Side-chain swaps in a minibinder for a Megamonas sensory transduction regulator

The target is a bacterial sensory transduction regulator from Megamonas.

Target sequence: MNLKADSFKQYLAEKGITYFRVEEIKNEIVEDNNAQTNNNNGRVTFHTYVKVFGQKLPAVVVIDDSIYTVVRVQVIPDVSFIKNKDEFVRCVNEMNITYKAIKYYLGMDDALYLDMYIPGSKNELDGDLVIELLSAINSHLEQEYPNWMKLLWS

Starting binder sequence: GLSKKQRRDIKKARRDLVDFIDNVSDDISLEDMQQTLLDFIDLFYGILGGQAEADEERDGIRKKVKSKYFVYRLMQSLAVYIQIVIEHDGNDDN

Backbone model:
Amino acid sequence: MNLKADSFKQYLAEKGITYFRVEEIKNEIVEDNNAQTNNNNGRVTFHTYVKVFGQKLPAVVVIDDSIYTVVRVQVIPDVSFIKNKDEFVRCVNEMNITYKAIKYYLGMDDALYLDMYIPGSKNELDGDLVIELLSAINSHLEQEYPNWMKLLWS
Amino acid sequence: GLSKKQRRDIKKARRDLVDFIDNVSDDISLEDMQQTLLDFIDLFYGILGGQAEADEERDGIRKKVKSKYFVYRLMQSLAVYIQIVIEHDGNDDN
């Protein structure tokens, strides 16, 4: 368990927040004969949802021992069936131009993701900031989710 | 704008879709759930007169759907889109 994840777990306990499901990627130590030791990742994922127009969109806070923490929401689970993928990609780019603090992208699974990154200490995570960013993503999607649905279904 | 009949029919279609989403059994097969989504797509676009577009989306969905959760998410997103269509037409005076 990395120190940022411990910090966030403690924050959640102190605030009585129970709606995250915690998943730890277990450290794996590989015997090293002549090569690099495969270092543990120390990554911990905190799973929740962002509720938008009655839908629970999967959200995850990804915490490792780097200076970055990621808040990620799966906005659309699959865009592969849409008629005009080139137009969809152009709209993704336009969203990223319009909203400088967030990053939309199509994953390799054809899902539309929205990321926000929190740079900071390797040792501590500001839990209030994480919760505020989830709320900011909710407010953003209350404005833009209808436009994504128009692109998906029209 | 939507005709009075179209508006009534699309509101009913949305209600039926939401009722299905809220009441669907965990025991439903993937195939049956997928077919239900396709039936709602056909119903929705049939009301609006967009048959050719529904056919293309049906083919794409048929090829890609891999889980009941995935179908569930698509049904929910469709219900949102139908609501948007209803609300944008709500500016018509009749």

All structures here are predictions, and every verdict on binding is computed from their interfaces rather than measured.

Round 1. With G50R and D92F, both in loops, the binder outperforms the starting design in silico. Neither original residue has a steady partner. Arg50 only grazes target Trp153 and Ser154, whereas Phe92 lies against target Lys150 and hydrogen-bonds to it through the binder backbone. A lysine's hydrocarbon stem suits an aromatic ring, so Phe92 may be helping, though neither swap is tested alone. Binder Lys64 loses its salt bridge to target Asp110. This variant becomes the working design.

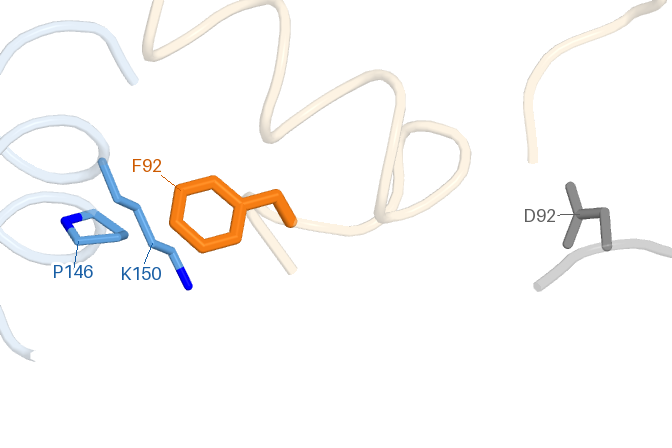
D92F beside target Pro146 and Lys150, with the old binder laid onto the new pose, the old side chain gray, the new one orange and target residues blue. In every panel, a dashed line is a polar contact in that particular model; only those that persist from model to model count as bonds in the text.

Round 2. L78P, in helix 4, underperforms the working design by a wide margin. Leu78 rests against the indole of target Trp153, and with proline there the binder cannot be placed reliably. Proline lacks the amide hydrogen a helix needs, so it probably distorts the main contact helix as well as removing a hydrophobic contact. Leucine stays.

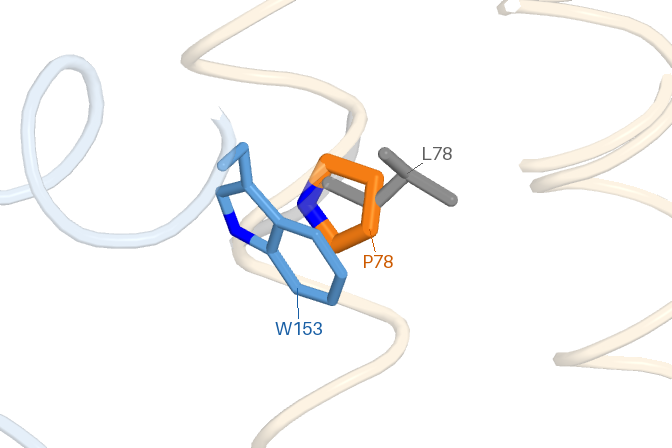
L78P next to target Trp153.

Round 3. Together, R73Y, Q76N and D93Y come out level with the working design. In helix 4, Arg73 lies along target Pro58 and Pro77 and hydrogen-bonds to the side chain and backbone of target Gln74. Tyr73 keeps Pro77 and finds other target partners, packing against Gln55 and Ile76 and hydrogen-bonding to Gln55, Tyr145 and the Val75 backbone. One polar network plausibly substitutes for the other. Asn76 still meets target Gln55, while Tyr93 gives up a marginal contact with target Lys150. None of the swaps is kept.

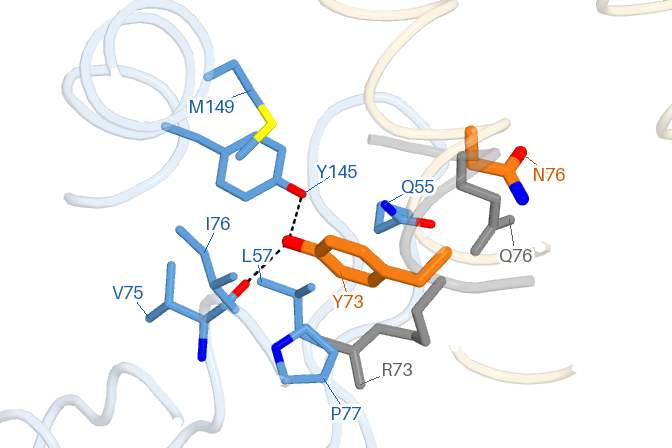
R73Y and Q76N among target Gln55, Val75, Ile76, Pro77 and Tyr145.

Round 4. The combination of R73G, Q76N and S77Y underperforms severely in silico. No dependable complex is predicted, so any explanation rests on the old contacts. Glycine removes the side chain that bonds to target Gln74 and tends to loosen a helix. Binder Ser77 fits against target Met149 and hydrogen-bonds to target Trp153, in a space that may be too tight for tyrosine. Q76N, tolerated in the previous combination, is the weakest suspect. All are discarded.

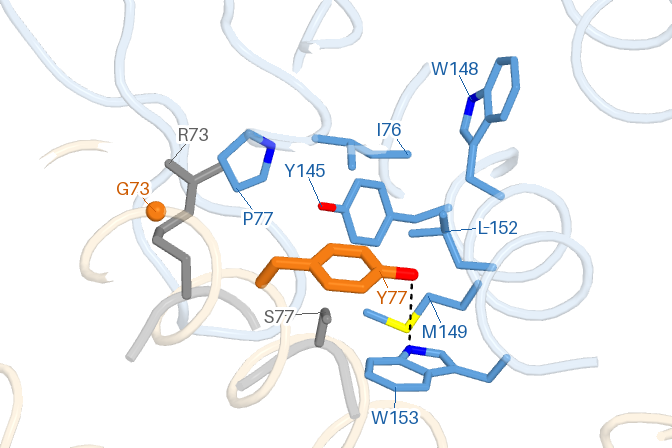
S77Y and R73G with target Pro77, Tyr145, Met149, Leu152 and Trp153.

Round 5. A variant carrying K64Q, R73G and L78V greatly underperforms and is dropped. Again the binder has no trustworthy placement. In the working design, Lys64 in helix 3 touches target Ser80, Arg73 holds target Gln74, and Leu78 covers target Trp153. Glycine cannot replace arginine's bonds, and valine is shorter than leucine and less comfortable in a helix, so helix 4 may suffer at both sites.

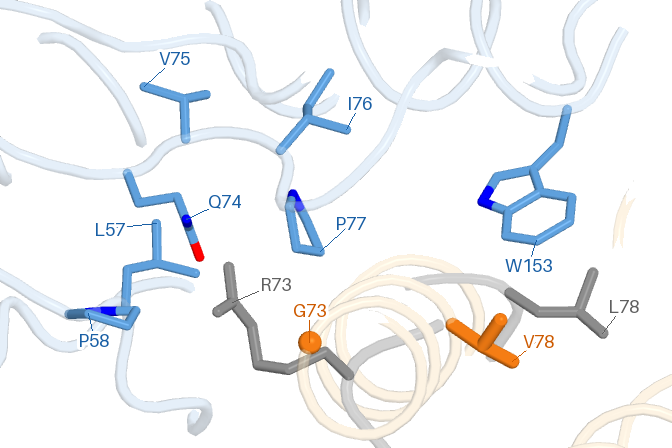
R73G and L78V with target Pro58, Gln74, Pro77 and Trp153.

Round 6. I41V, K64L and R73I jointly underperform by a long way. The prediction settles on no reliable arrangement. Valine shortens a helix 2 side chain that reaches target Trp153, and leucine replaces the lysine beside target Ser80. Isoleucine supplies bulk at binder position 73 but no side-chain hydrogen bonds, which suggests that bulk alone is insufficient there, although the accompanying swaps cloud the inference. The working design stands.

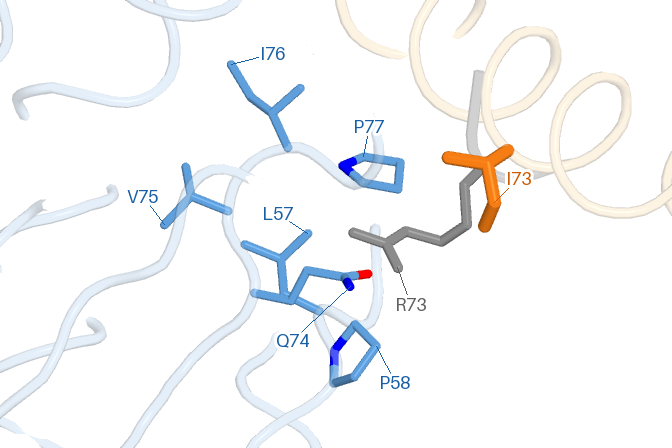
R73I facing target Leu57, Pro58, Gln74 and Pro77.

Round 7. With I41M, S77N and Y81I, the binder underperforms heavily in silico. The original residues all touch target Trp153, and binder Tyr81 also spreads over target Met149, Lys150 and Ser154. The variant yields no credible docking geometry. Reshaping several sides of the tryptophan's surroundings at once probably spoils the fit, but no single swap can be blamed, and none is retained.

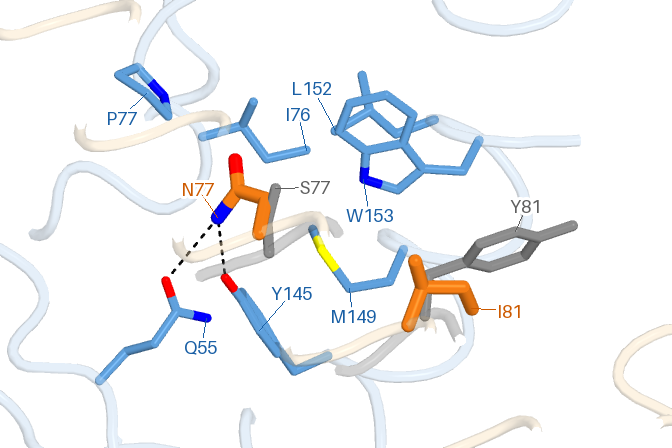
S77N and Y81I near target Gln55, Tyr145, Met149 and Trp153.

Round 8. On its own, Y81Q in helix 4 sharply underperforms the working design. Gln81 still reaches target Met149 and Trp153 and adds a hydrogen bond to the backbone of target Lys150, but the packing against Lys150 and Ser154 is gone. This face of the target helix seems to need a broad, flat ring, for which a slim polar side chain is a poor substitute. Tyr81 remains.

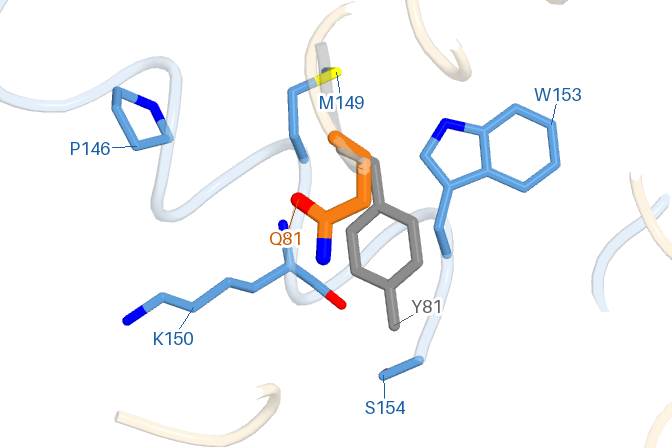
Y81Q against target Met149, Lys150, Trp153 and Ser154.

Round 9. V80P, I84L and D93I underperform as a set and are left behind. Val80 in helix 4 sits against target Phe53 and Tyr145; proline keeps Tyr145 but trades Phe53 for Gln55. Leu84 meets target Pro146 as isoleucine does, and binder position 93 shifts from brushing target Lys150 to brushing Ser154. Nearby, binder Gln76 exchanges its packing on target Gln55 for a backbone hydrogen bond. A proline within the helix is the likeliest cost, though it is not isolated.

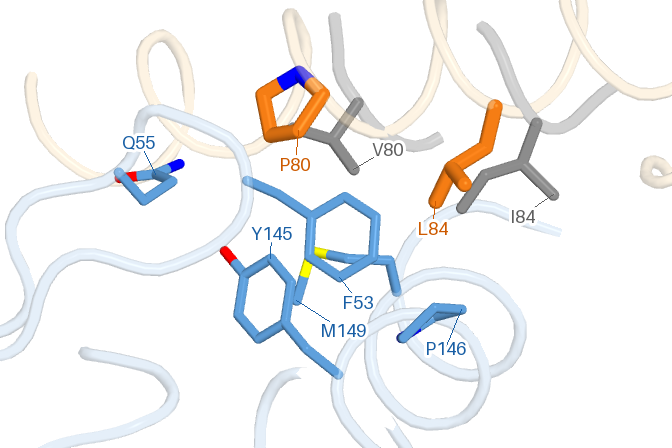
V80P and I84L with target Phe53, Gln55, Tyr145 and Pro146.

Round 10. Combining Y45F, K64D and F70I gives a binder that outperforms the working design by a large margin in silico. In helix 2, Tyr45 hydrogen-bonds to the backbone of target Trp153, whereas Phe45, lacking the hydroxyl, packs against that residue. In helix 4, Ile70 keeps phenylalanine's contact with target Pro77 and adds Asp78. Asp64 only skims target Asp78 and Ser80, and binder Phe92 gains target Pro146. Better nonpolar fit may contribute, but these modest changes do not fully explain so large a gain. All three swaps carry forward.

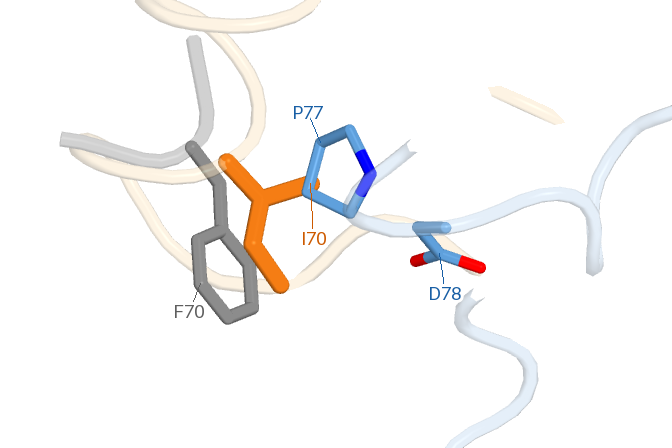
F70I beside target Pro77 and Asp78.

Round 11. Against the updated working design, F45W, D64Q and R73M underperform badly. The larger Trp45 loses steady contact with target Trp153, and Gln64 stays as peripheral as aspartate. Met73 touches target Gln55 and Pro77 and bonds to Gln55 through its own backbone, but gives up Pro58 and the hydrogen bonds to Gln74. This again fits a need for a polar tip at binder position 73, though the loss at 45 may matter too. The swaps are dropped.

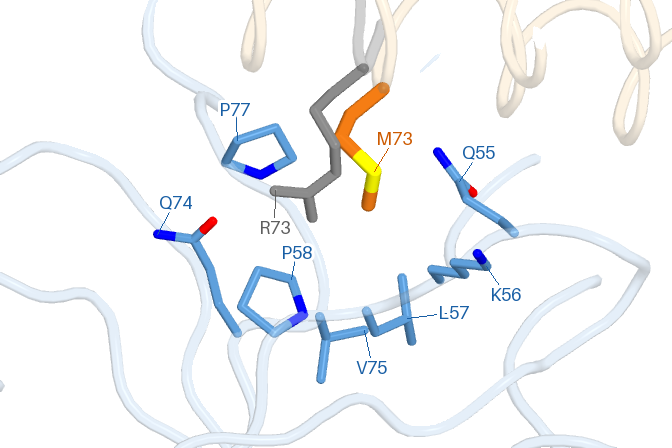
R73M among target Gln55, Pro58, Gln74 and Pro77.

Round 12. The single swap S77Q underperforms in silico. Ser77 touches target Met149 and hydrogen-bonds to target Trp153 and, through its own backbone, to Gln55. Glutamine reaches further across the target, bonding to Tyr145 and the Val75 backbone and touching Met149 and Leu152. However, serine's hydrogen bonds disappear, as does the packing of binder Gln76 on target Gln55. The longer side chain probably disturbs a close fit that its new contacts cannot make up for, and serine is kept.

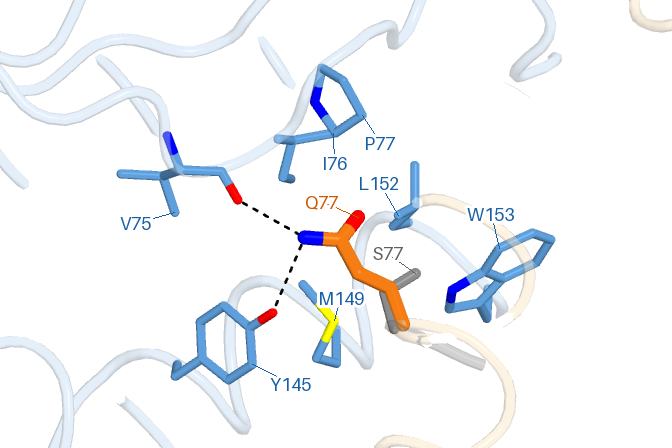
S77Q with target Val75, Tyr145, Met149, Leu152 and Trp153.

Round 13. F45M, D64N and Y81F roughly match the working design and are not adopted. Phe81 covers target Met149, Lys150 and Trp153 just as tyrosine does, which, taken with round 8, suggests that the ring matters more than its hydroxyl. Met45 makes only glancing contact with target Trp153, and binder Phe92 loses target Pro146. Asn64 packs against target Ser80 and bonds to its backbone, so small gains and losses may cancel.

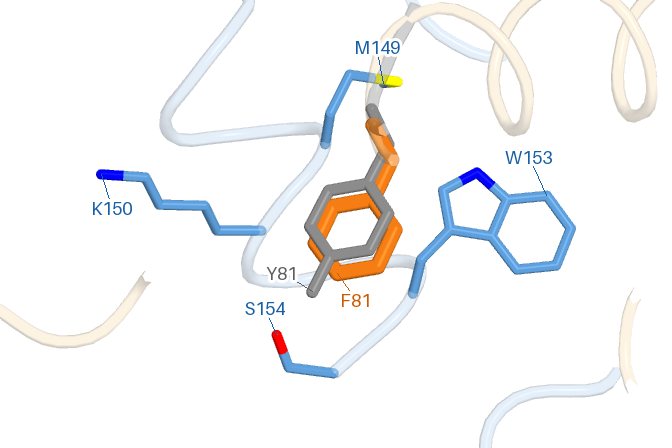
Y81F against target Met149, Lys150, Trp153 and Ser154.

Round 14. Pairing L37Y with Q76T makes the binder underperform steeply. Tyr37 in helix 2 presses on target Trp153, which leucine scarcely reaches, and Thr76 hydrogen-bonds to target Gln55 in place of packing on it. Meanwhile binder Leu74 loses Trp153, and binder Ser77 loses both its bond to that tryptophan and its contact with target Met149. The added ring may crowd helix 4 away, or the branched threonine may unsettle that helix. Neither is kept.

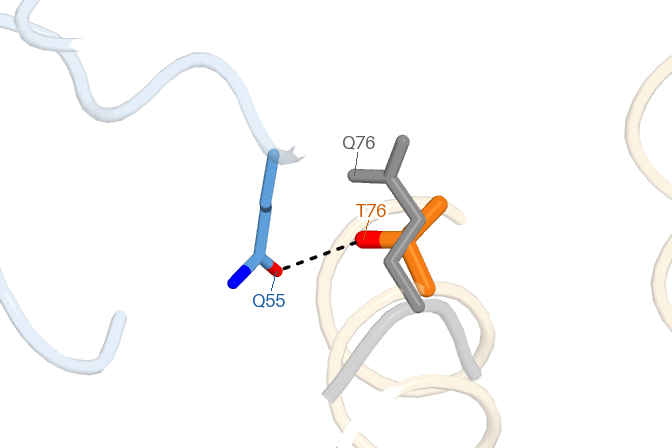
Q76T beside target Gln55.

Round 15. E57L, in helix 3, outperforms the working design in silico. Glu57 lies against target Ile82, whereas leucine settles against target Phe81 and Trp153. Binder Asp64 also comes to rest on target Ser80. Because this swap is made alone, the gain belongs to it. The likely reason is that leucine can cover those aromatic rings without the cost of stripping water from a carboxylate. Leu57 joins the working design.

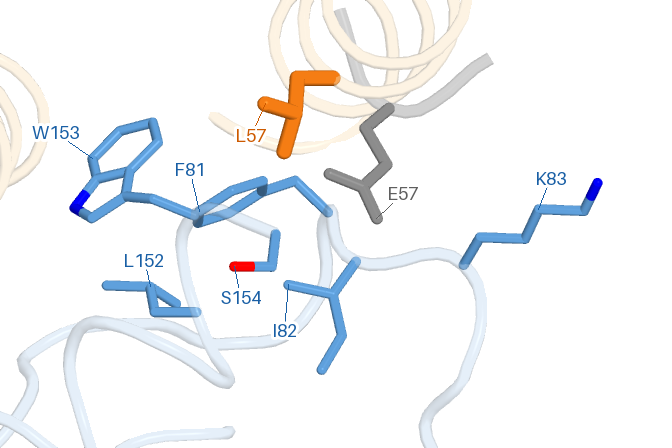
E57L with target Phe81, Ile82, Lys83 and Trp153.

Round 16. With L78F and D93N, the predicted performance is essentially unchanged. Phe78 takes over leucine's contact with target Trp153, so the site appears to accept a larger hydrophobe. Near the binder's C-terminus, Asp93 by now touches target Lys150 and hydrogen-bonds to target Ser154; asparagine keeps that bond and moves its packing to Ser154. These look like even exchanges, and neither is carried forward.

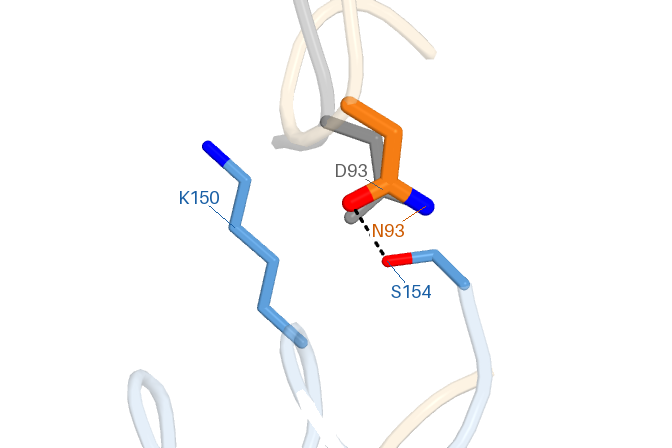
D93N near target Lys150 and Ser154.

Round 17. V65M, L74I and N94Y finish on a par with the working design, which stays as it is. Ile74 in helix 4 preserves leucine's contacts with target Phe81 and Trp153. In the preceding loop, Met65 loses valine's hold on Phe81, while the terminal Tyr94, like asparagine, hardly reaches target Lys150. New hydrogen bonds, from binder Arg50 to the target Trp153 backbone and from binder Asp64 to target Ser80, may offset the lost packing.

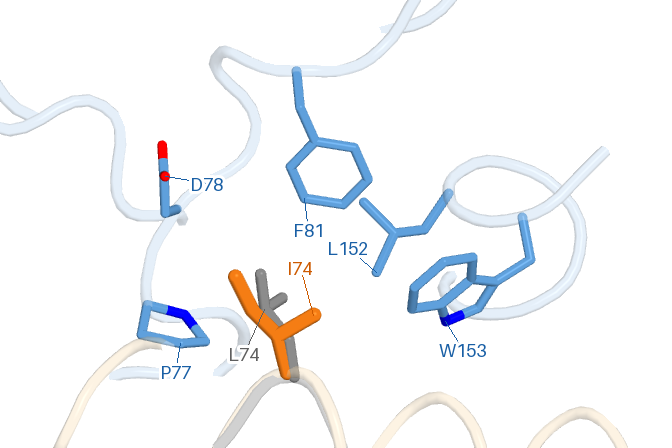
L74I among target Pro77, Phe81, Leu152 and Trp153.

Round 18. The set D64K, V65I and I84L outperforms the working design in silico and is kept. Lys64, the starting residue restored, contacts target Phe81 as well as Ser80. Ile65 retains valine's contact with Phe81 and extends to target Asp78. Leu84 meets target Pro146 as before, and binder Asp93 stops packing against target Lys150. Fuller coverage of the target loop is a plausible explanation, perhaps helped by removing a negative charge near Asp78, but the contributions cannot be separated.

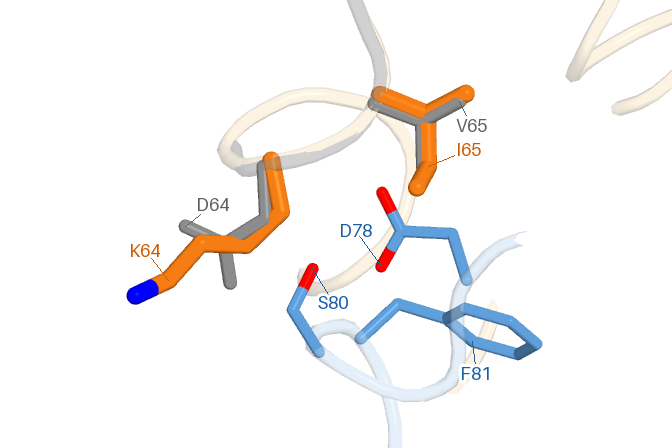
D64K and V65I against target Asp78, Ser80 and Phe81.

The round 18 variant is the best of the series and far outperforms the start in silico, with a confidently predicted interface. It carries Y45F, G50R, E57L, V65I, F70I, I84L and D92F.

Final binder sequence: GLSKKQRRDIKKARRDLVDFIDNVSDDISLEDMQQTLLDFIDLFFGILGRQAEADELRDGIRKKIKSKYIVYRLMQSLAVYIQLVIEHDGNFDN

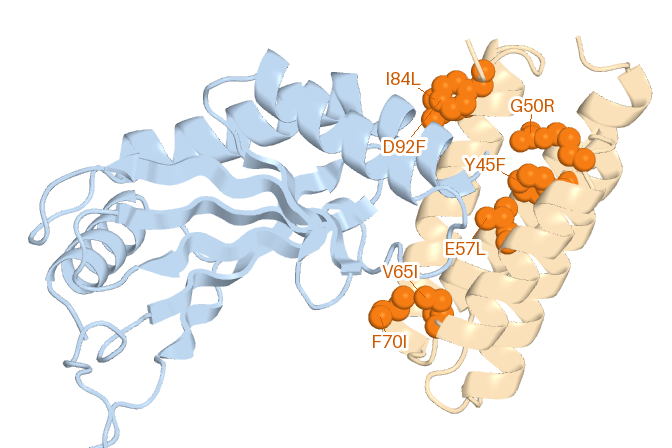
The whole final complex, with the target pale blue, the binder pale orange and side chains that differ from the start shown as orange spheres.

The predictions favor a binder that surrounds target Trp153 and Phe81 with nonpolar side chains, here Ile41, Leu57, Ile61, Leu74 and Leu78, with leucine over glutamate at 57 the clearest single gain. Binder Ile65 and Ile70 extend that cover along the target loop around Asp78, while Val80, Leu84 and Phe92 cover the target helix from Tyr145 to Lys150. On helix 4, the predictions favor a long side chain with a hydrogen-bonding tip at 73, a small serine at 77 and an aromatic ring at 81. Binder positions 64 and 93 appear more forgiving. The designs that fare poorly suggest avoiding proline or glycine in helix 4, purely nonpolar residues at 73, larger residues at 77, loss of the ring at 81, and added bulk on helix 2 that could disturb the fit around target Trp153.